# Designing a minibinder for a bacterial GIY-YIG nuclease family protein

Target, a GIY-YIG nuclease family protein from bacteria: MKTISLKFKGYWLEINKDSIPKQSGIYCVYTCKYNAEKNTVSIHKLLYIGESKNVNVRIQSHNRLPDWTSKLGYGEELCYSFAPIASENRERGEAALIFNHQPPMNEEHKNHFVYNDTKIILSGKIKFLHKSFVVSDE

Starting minibinder: MEEDDNSGEDDYRVIETNPDSVLFFLAYLAGVIGRLSKEQLKRYIKRLESLLKKYSNNPYVASEIEKMLIILRKLLEKK

Predicted structure:
Amino acid sequence: MKTISLKFKGYWLEINKDSIPKQSGIYCVYTCKYNAEKNTVSIHKLLYIGESKNVNVRIQSHNRLPDWTSKLGYGEELCYSFAPIASENRERGEAALIFNHQPPMNEEHKNHFVYNDTKIILSGKIKFLHKSFVVSDE
Amino acid sequence: MEEDDNSGEDDYRVIETNPDSVLFFLAYLAGVIGRLSKEQLKRYIKRLESLLKKYSNNPYVASEIEKMLIILRKLLEKK
């Protein structure tokens, strides 16, 4: 069994997504409502989990952005979290998170987990994510 | 110790803006302005109005925000 630990940072809004780290990582896309007076968000749904060798670049030019935007309710906007991960674990970590959480906008990794037993341990900005879980396709 | 977001709190802190991230976003916004929906226009206008207050002591940033606000307000009126 392999253990992967992820510490999520966040939350970034569209207006400051340029400051999302330019590194290998896993990212989460949420719907939220922004409170400008407090500079806070109410997080409503987890939409999508993704990975990239450079998460900043991926989110800046993501072709799924119109699809995510179509899921926004009145007064909502998108926000993001990010966790760094070494490239060797990135696809496995993403697959485990998608399989366990079943985000509505993900298509891959939802019906079958192709890796050996994987334990995920999460910390930080993890709204709607389980703090610890094991995934296996048995 | 960092707060656990799964605690059930209603509001979560966001990453703060800085002058450079605001200017970068204004440039991004100019590039996609023709594709903004009515809802996106309303949201960005409200956000930029708040940022204008925050950056009122930075004349260059404030001026760039004001220029964008004029454009967005005109576009919203057309929809």

Every structure and outcome here is a computed prediction, not a laboratory measurement.

## F25L

F25L is predicted to destabilize the complex relative to the template, the best design so far, which only a better variant replaces. It swaps an aromatic ring in the binder's first helix for a smaller aliphatic side chain. Neither design docks reliably, so contacts cannot explain the loss.

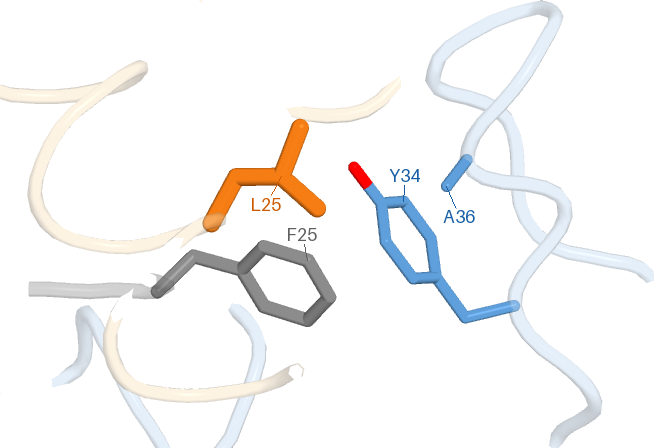
F25L near target Y34 and A36, with the old binder laid onto the new pose (old side chain gray, new orange, target residues blue). The close-ups each come from a single predicted structure, whose polar contacts are dashed; the text goes by what most predictions agree on, which may be fewer bonds.

## E2K+E39Q+R47E+L48R

The binder bearing E2K+E39Q+R47E+L48R underperforms the template in prediction. These substitutions rearrange charges near the N-terminus and along the second helix, but the binder's placement remains too uncertain to interpret.

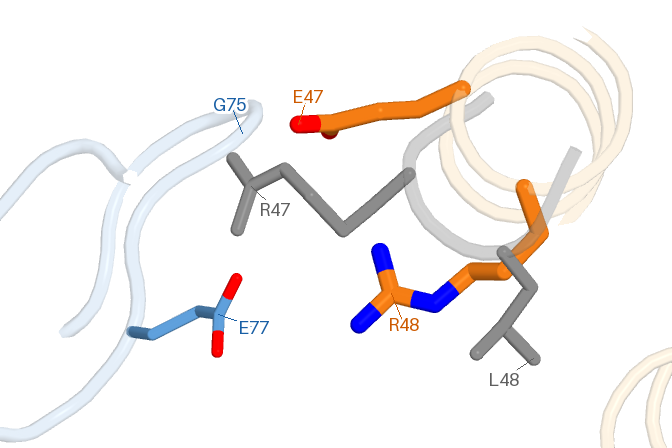
R47E and L48R near target G75 and E77, with the old binder laid onto the new pose.

## F25L+Y44F

F25L+Y44F gives a predicted loss of affinity. Alongside the leucine, it removes a hydroxyl from the second helix. Again there is no dependable interface to read, and the starting design remains the template.

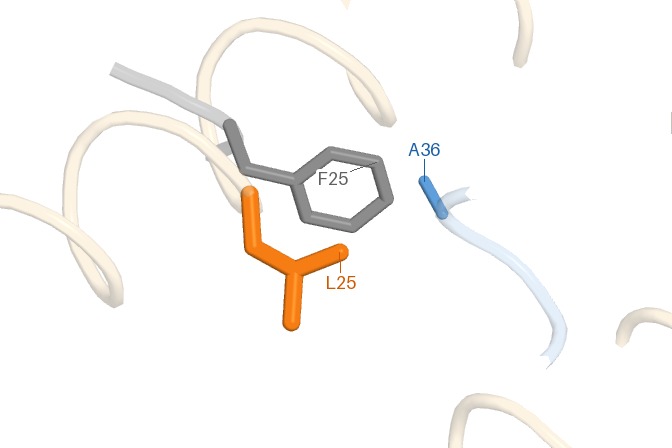
F25L near target A36, with the old binder laid onto the new pose.

## T17I+R47M

I'd call T17I+R47M a winner for predicted binding, and it becomes the template. The binder now settles into a defined position. Its I17, in the loop before the first helix, rests against target I15 and N16, while M47 in the second helix also meets target I15. Nonpolar side chains replacing polar ones plausibly help bury that isoleucine, though their separate contributions are unknown.

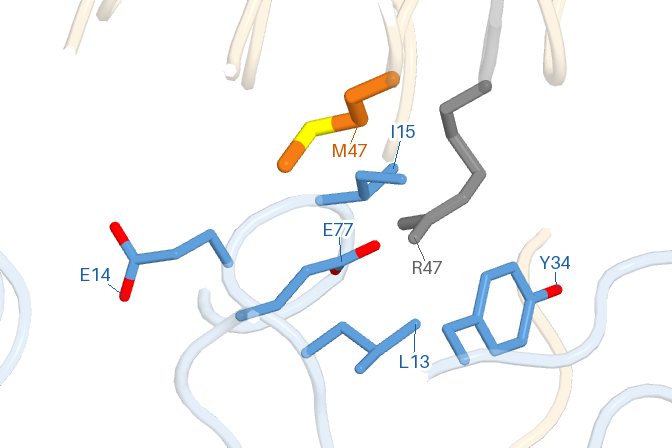
R47M with target L13, E14, I15, Y34 and E77.

## D10G+F25Y

D10G+F25Y is predicted to destabilize the complex. Binder Y25 lies against target E14 and I15 just as phenylalanine does. In a binder loop, D10 grazes target V41 and S42, and glycine grazes only V41. Neighboring binder D11 loses its hydrogen bond to target S42, a possible cost.

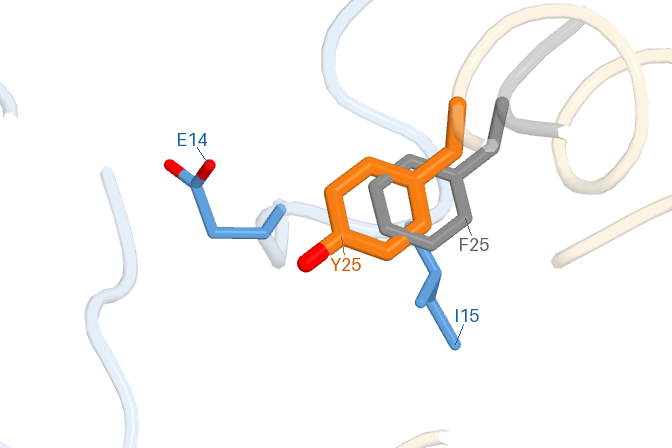
F25Y beside target E14 and I15.

## R13P+Y28F+R43V+K46A

The binder bearing R13P+Y28F+R43V+K46A is predicted to perform like the template, which stays. Proline in the binder's strand keeps the backbone hydrogen bond to target Y11. In the helices, F28 loosens contact with target K17, V43 gives up arginine's hydrogen bonds to the target's L72 and G73 backbone, and A46 loses a faint contact with target Y74. These interactions may be dispensable here, although opposing effects could cancel.

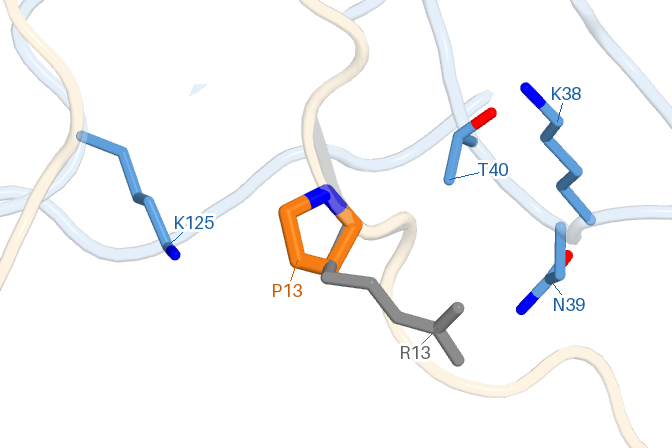
R13P with target K38, N39, T40 and K125.

## F25Y+K54R

F25Y+K54R gives a predicted loss of affinity. Binder position 25 keeps its partners, while R54 in the second helix forms hydrogen bonds to target Y34 and N39, which lysine only brushes. Binder R43, however, no longer nestles against target L72. New hydrogen bonds do not guarantee a better design.

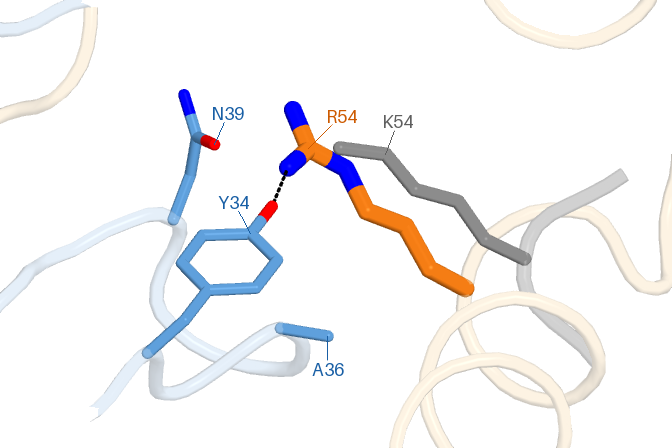
K54R with target Y34, A36 and N39.

## R13L+E16F

I'd call R13L+E16F a heavy loser for predicted binding. In the template, binder R13 pairs through its backbone with target Y11, and loop residue E16 skims target N16 and N39. With hydrophobic replacements, the binder no longer docks reliably. Position 13 has already tolerated proline, which casts some suspicion on the bulky F16, but neither substitution is tested alone.

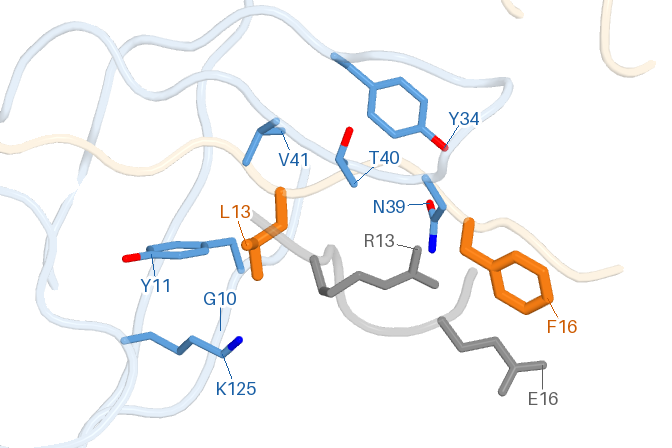
R13L and E16F, laid onto the earlier design's pose, near target Y11, Y34, N39, V41 and K125.

## V14N+S21F

V14N+S21F is predicted to destabilize the complex severely. Binder V14, just past the strand, normally sits among target L13, Y34, N39, T40 and V41, with backbone hydrogen bonding to N39. Binder S21, in the first helix, contacts target N16 and hydrogen bonds to D18. The variant has no settled placement. Either polar asparagine in a largely nonpolar pocket or a large ring at a polar site could be responsible.

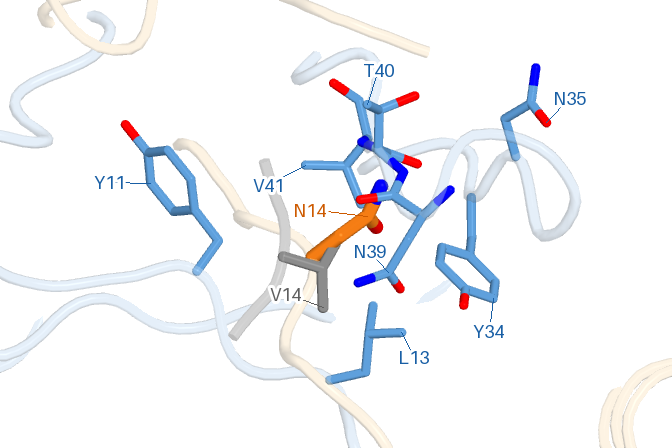
V14N, laid onto the earlier design's pose, among target L13, Y34, N39, T40 and V41.

## M1N+E16P+S21H+F24R

The binder bearing M1N+E16P+S21H+F24R outperforms the template in prediction and replaces it. In the first helix, F24 merely leans on target D18, whereas R24 forms a salt bridge with it. Binder H21 keeps contact with target N16 but drops serine's hydrogen bond to D18. Binder P16 stays peripheral and N1 makes no lasting contact, while R43 gains a hydrogen bond to the target's E76 backbone. Charge pairing is an attractive explanation, but credit belongs to the set.

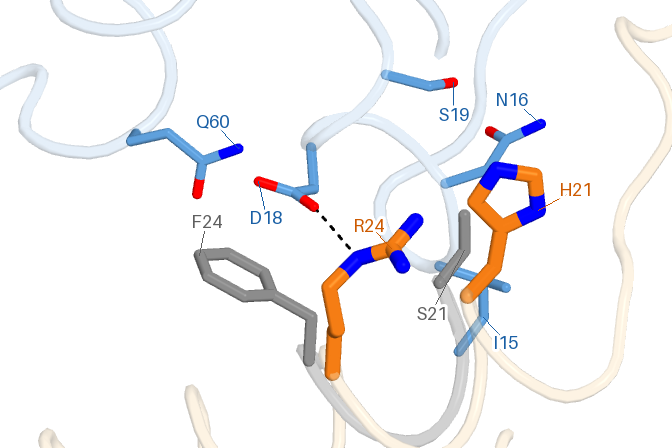
S21H and F24R with target I15, N16, D18, S19 and Q60.

## F25Y

F25Y alone gives a predicted loss of affinity. The ring still lies against target E14 and I15, but binder M47 loses target I15, and binder R43 loses its hydrogen bonds to the target's G73 and E76 backbone. In this template, the added hydroxyl may disturb how the second helix sits.

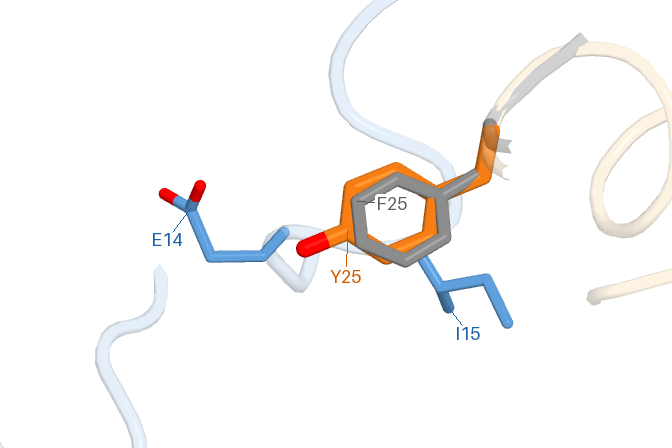
F25Y next to target E14 and I15.

## D4E+N6L

I'd call D4E+N6L neutral for predicted binding, so it is not kept. In the binder's N-terminal loop, D4 only brushes target G124, and N6 brushes K127 and F128. Neither replacement holds a contact, suggesting that these glancing encounters contribute little.

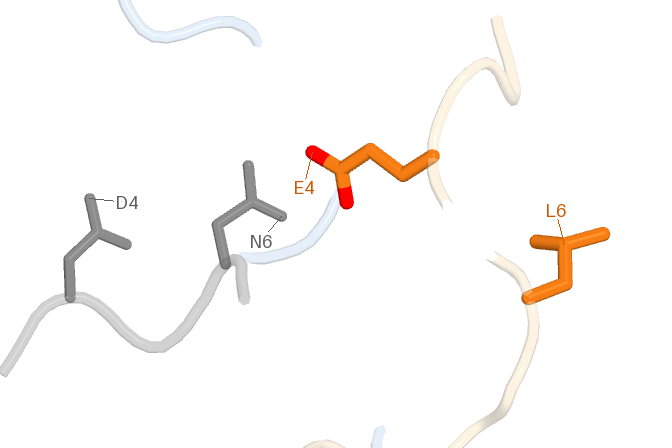
D4E and N6L, with the old binder laid onto the new pose and no target residue close enough to draw.

## I15E

I15E leaves the predicted stability of the complex about unchanged and is not kept. In this binder loop, glutamate gives up packing against target Y11 but still meets G10 and W12 and preserves the backbone hydrogen bonds to Y11 and N16. Nearby hydrogen bonds appear as a distant one disappears. The backbone seems to matter more here than the side chain.

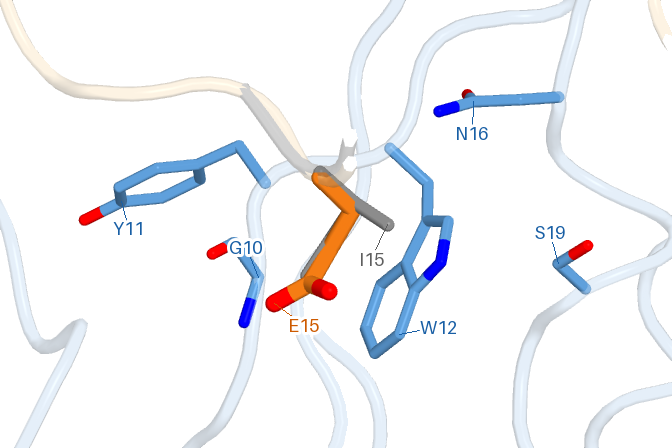
I15E with target G10, Y11, W12, N16 and S19.

## Y28R

The binder bearing Y28R outperforms the template in prediction and takes its place. Tyrosine in the first helix only skims target K17, Q60 and L65. Arginine forms a salt bridge with target D18 and hydrogen bonds to the backbone of target E14 and I15. Its long, positive side chain suits both a carboxylate and backbone carbonyls, apparently outweighing a lost hydrogen bond from binder R43 to target G73.

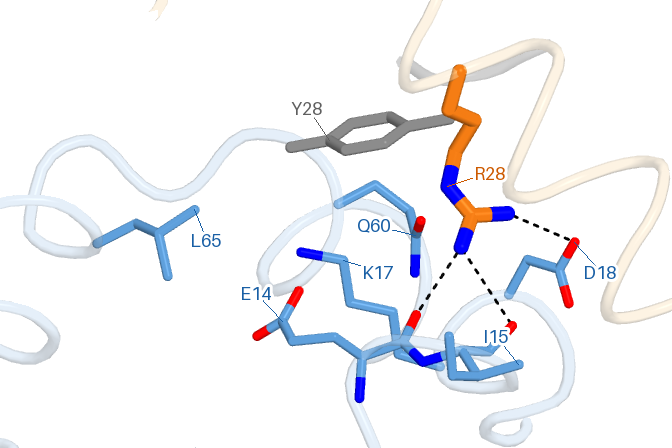
Y28R with target E14, I15, K17, D18, Q60 and L65.

## Y12W+V22W+F25N+K54W

Y12W+V22W+F25N+K54W gives a large predicted loss of affinity, and reliable docking disappears. Binder Y12, in the strand, normally fits against target Y11, I43 and K127, hydrogen bonding to K127 and pairing with the V41 backbone. Binder F25 covers target I15, V22 grazes it, and K54 hydrogen bonds to target Y34. Crowding by tryptophans or loss of nonpolar cover could each explain the result.

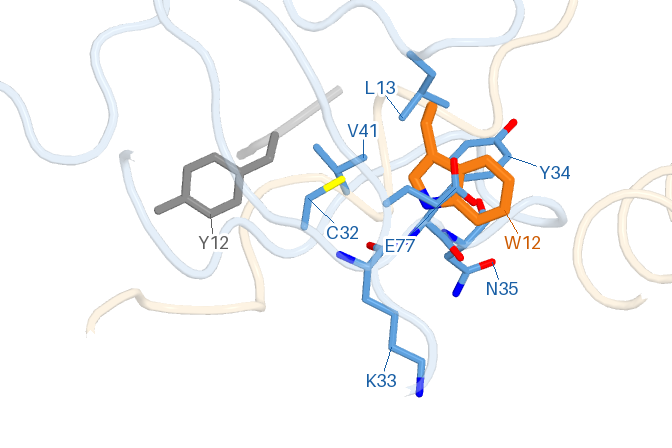
Y12W, laid onto the earlier design's pose, near target L13, Y34, V41 and E77.

## R28L

I'd call R28L a heavy loser for predicted binding. Leucine can form neither the salt bridge to target D18 nor the side-chain hydrogen bonds to the target's E14 and I15 backbone, and it only grazes target Q60. Together with Y28R, this strongly suggests that arginine's polar tip is what this site rewards.

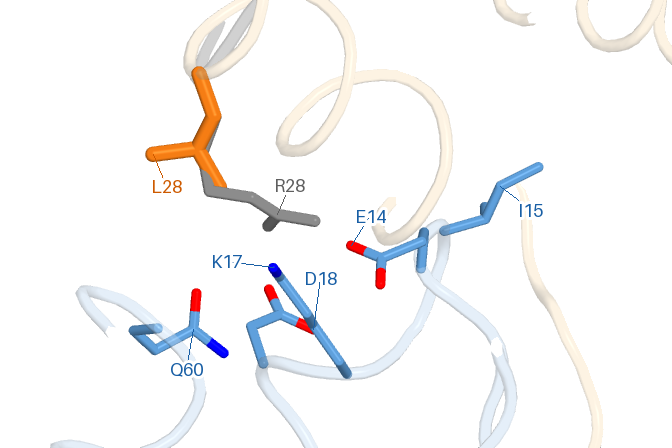
R28L with target E14, I15, K17, D18 and Q60.

## I17L

I17L is predicted to destabilize the complex. Leucine keeps isoleucine's contacts with target I15, N16 and Y34 and adds L13, while binder R24 loses packing against target D18. The contacts do not clearly explain the loss, but isoleucine's branching near the backbone may shape this binder loop better.

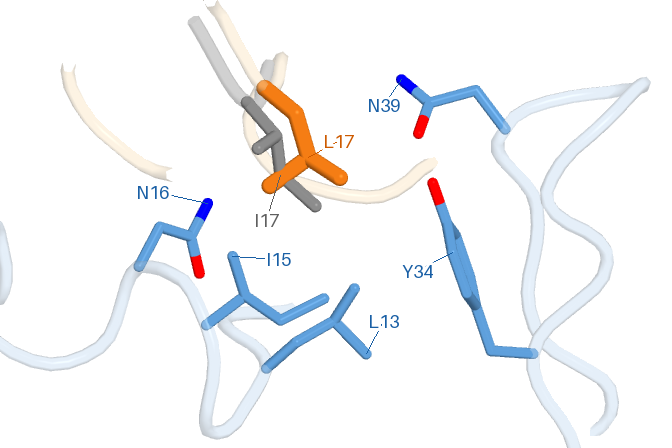
I17L with target L13, I15, N16, Y34 and N39.

## D4A+L51A

The binder bearing D4A+L51A is predicted to perform like the template, which stays. Binder position 4 makes no lasting contact either way. Shortening L51 in the second helix leaves it only brushing target I15, which also loses its contact with binder M47 and its hydrogen bond from R28. The contacts do not reveal why this costs so little.

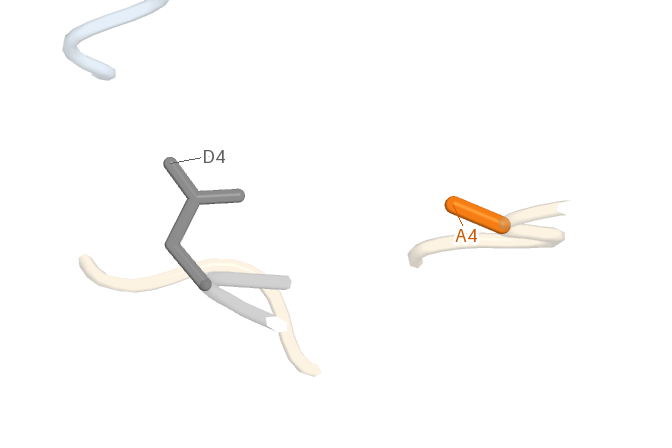
D4A, with the old binder laid onto the new pose and no target residue close enough to draw.

## D10G+F25Y

D10G+F25Y on the current template gives a predicted gain in affinity and is kept. Binder Y25 meets target E14 as well as I15, and G10 brushes target V41 and S42, where aspartate has no lasting contact. Binder N6 and G8 gain hydrogen bonds to target F128 and K127, respectively, and K46 meets target G75, although R24 and R28 lose packing against target D18.

Glycine's flexibility may let the N-terminal loop settle onto the target, but D10G is never tested alone. The same pair fares worse on an earlier template, so its value evidently depends on the surrounding sequence.

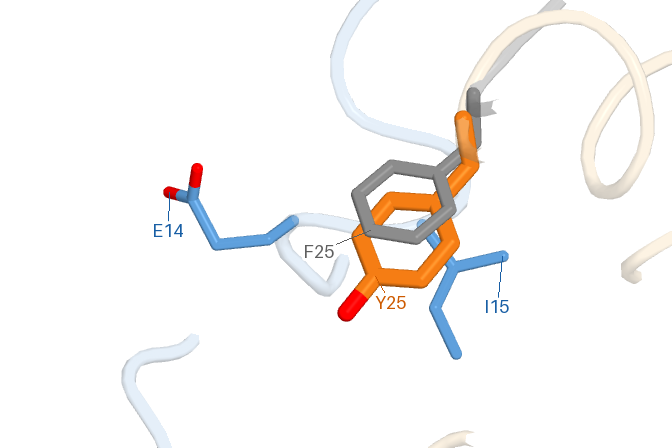
F25Y alongside target E14 and I15.

## The final design

The last variant is the best overall, with a confidently modelled interface and far better predicted binding than the start. It carries M1N+D10G+E16P+T17I+S21H+F24R+F25Y+Y28R+R47M.

Final sequence: NEEDDNSGEGDYRVIPINPDHVLRYLARLAGVIGRLSKEQLKRYIKMLESLLKKYSNNPYVASEIEKMLIILRKLLEKK

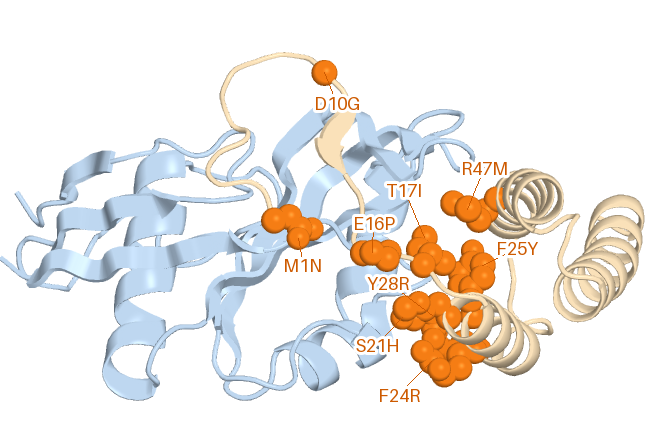
The whole final complex, with the target pale blue, the binder pale orange and side chains that differ from the start as orange spheres.

## What this target wants from a binder

The predictions favor positive charge facing target D18. Arginine at binder position 28 has the clearest support, since it also reaches the target's E14 and I15 backbone, and R24 joins it at the aspartate.

They also favor nonpolar cover around target I15, from binder I17, M47 and an aromatic ring at 25. Isoleucine is preferred over leucine at 17, while tyrosine at 25 appears in a winner only alongside G10 in the arginine-bearing template. Binder L51 adds cover but seems less essential.

Binder residues 12 to 15 pair through their backbone with target Y11, N39 and V41. The models support keeping Y12 and the snugly fitting V14, whereas binder positions 4 and 15 tolerate change. At the edges, binder R43 reaches target E76, and the N-terminal loop lies along target G124 to K131.

The clearest substitution to avoid is leucine at binder position 28. Polar residues at 14 or 25 and new bulky aromatics at 12, 16, 21, 22 or 54 are also suspect, though they appear only in combinations that lose reliable docking.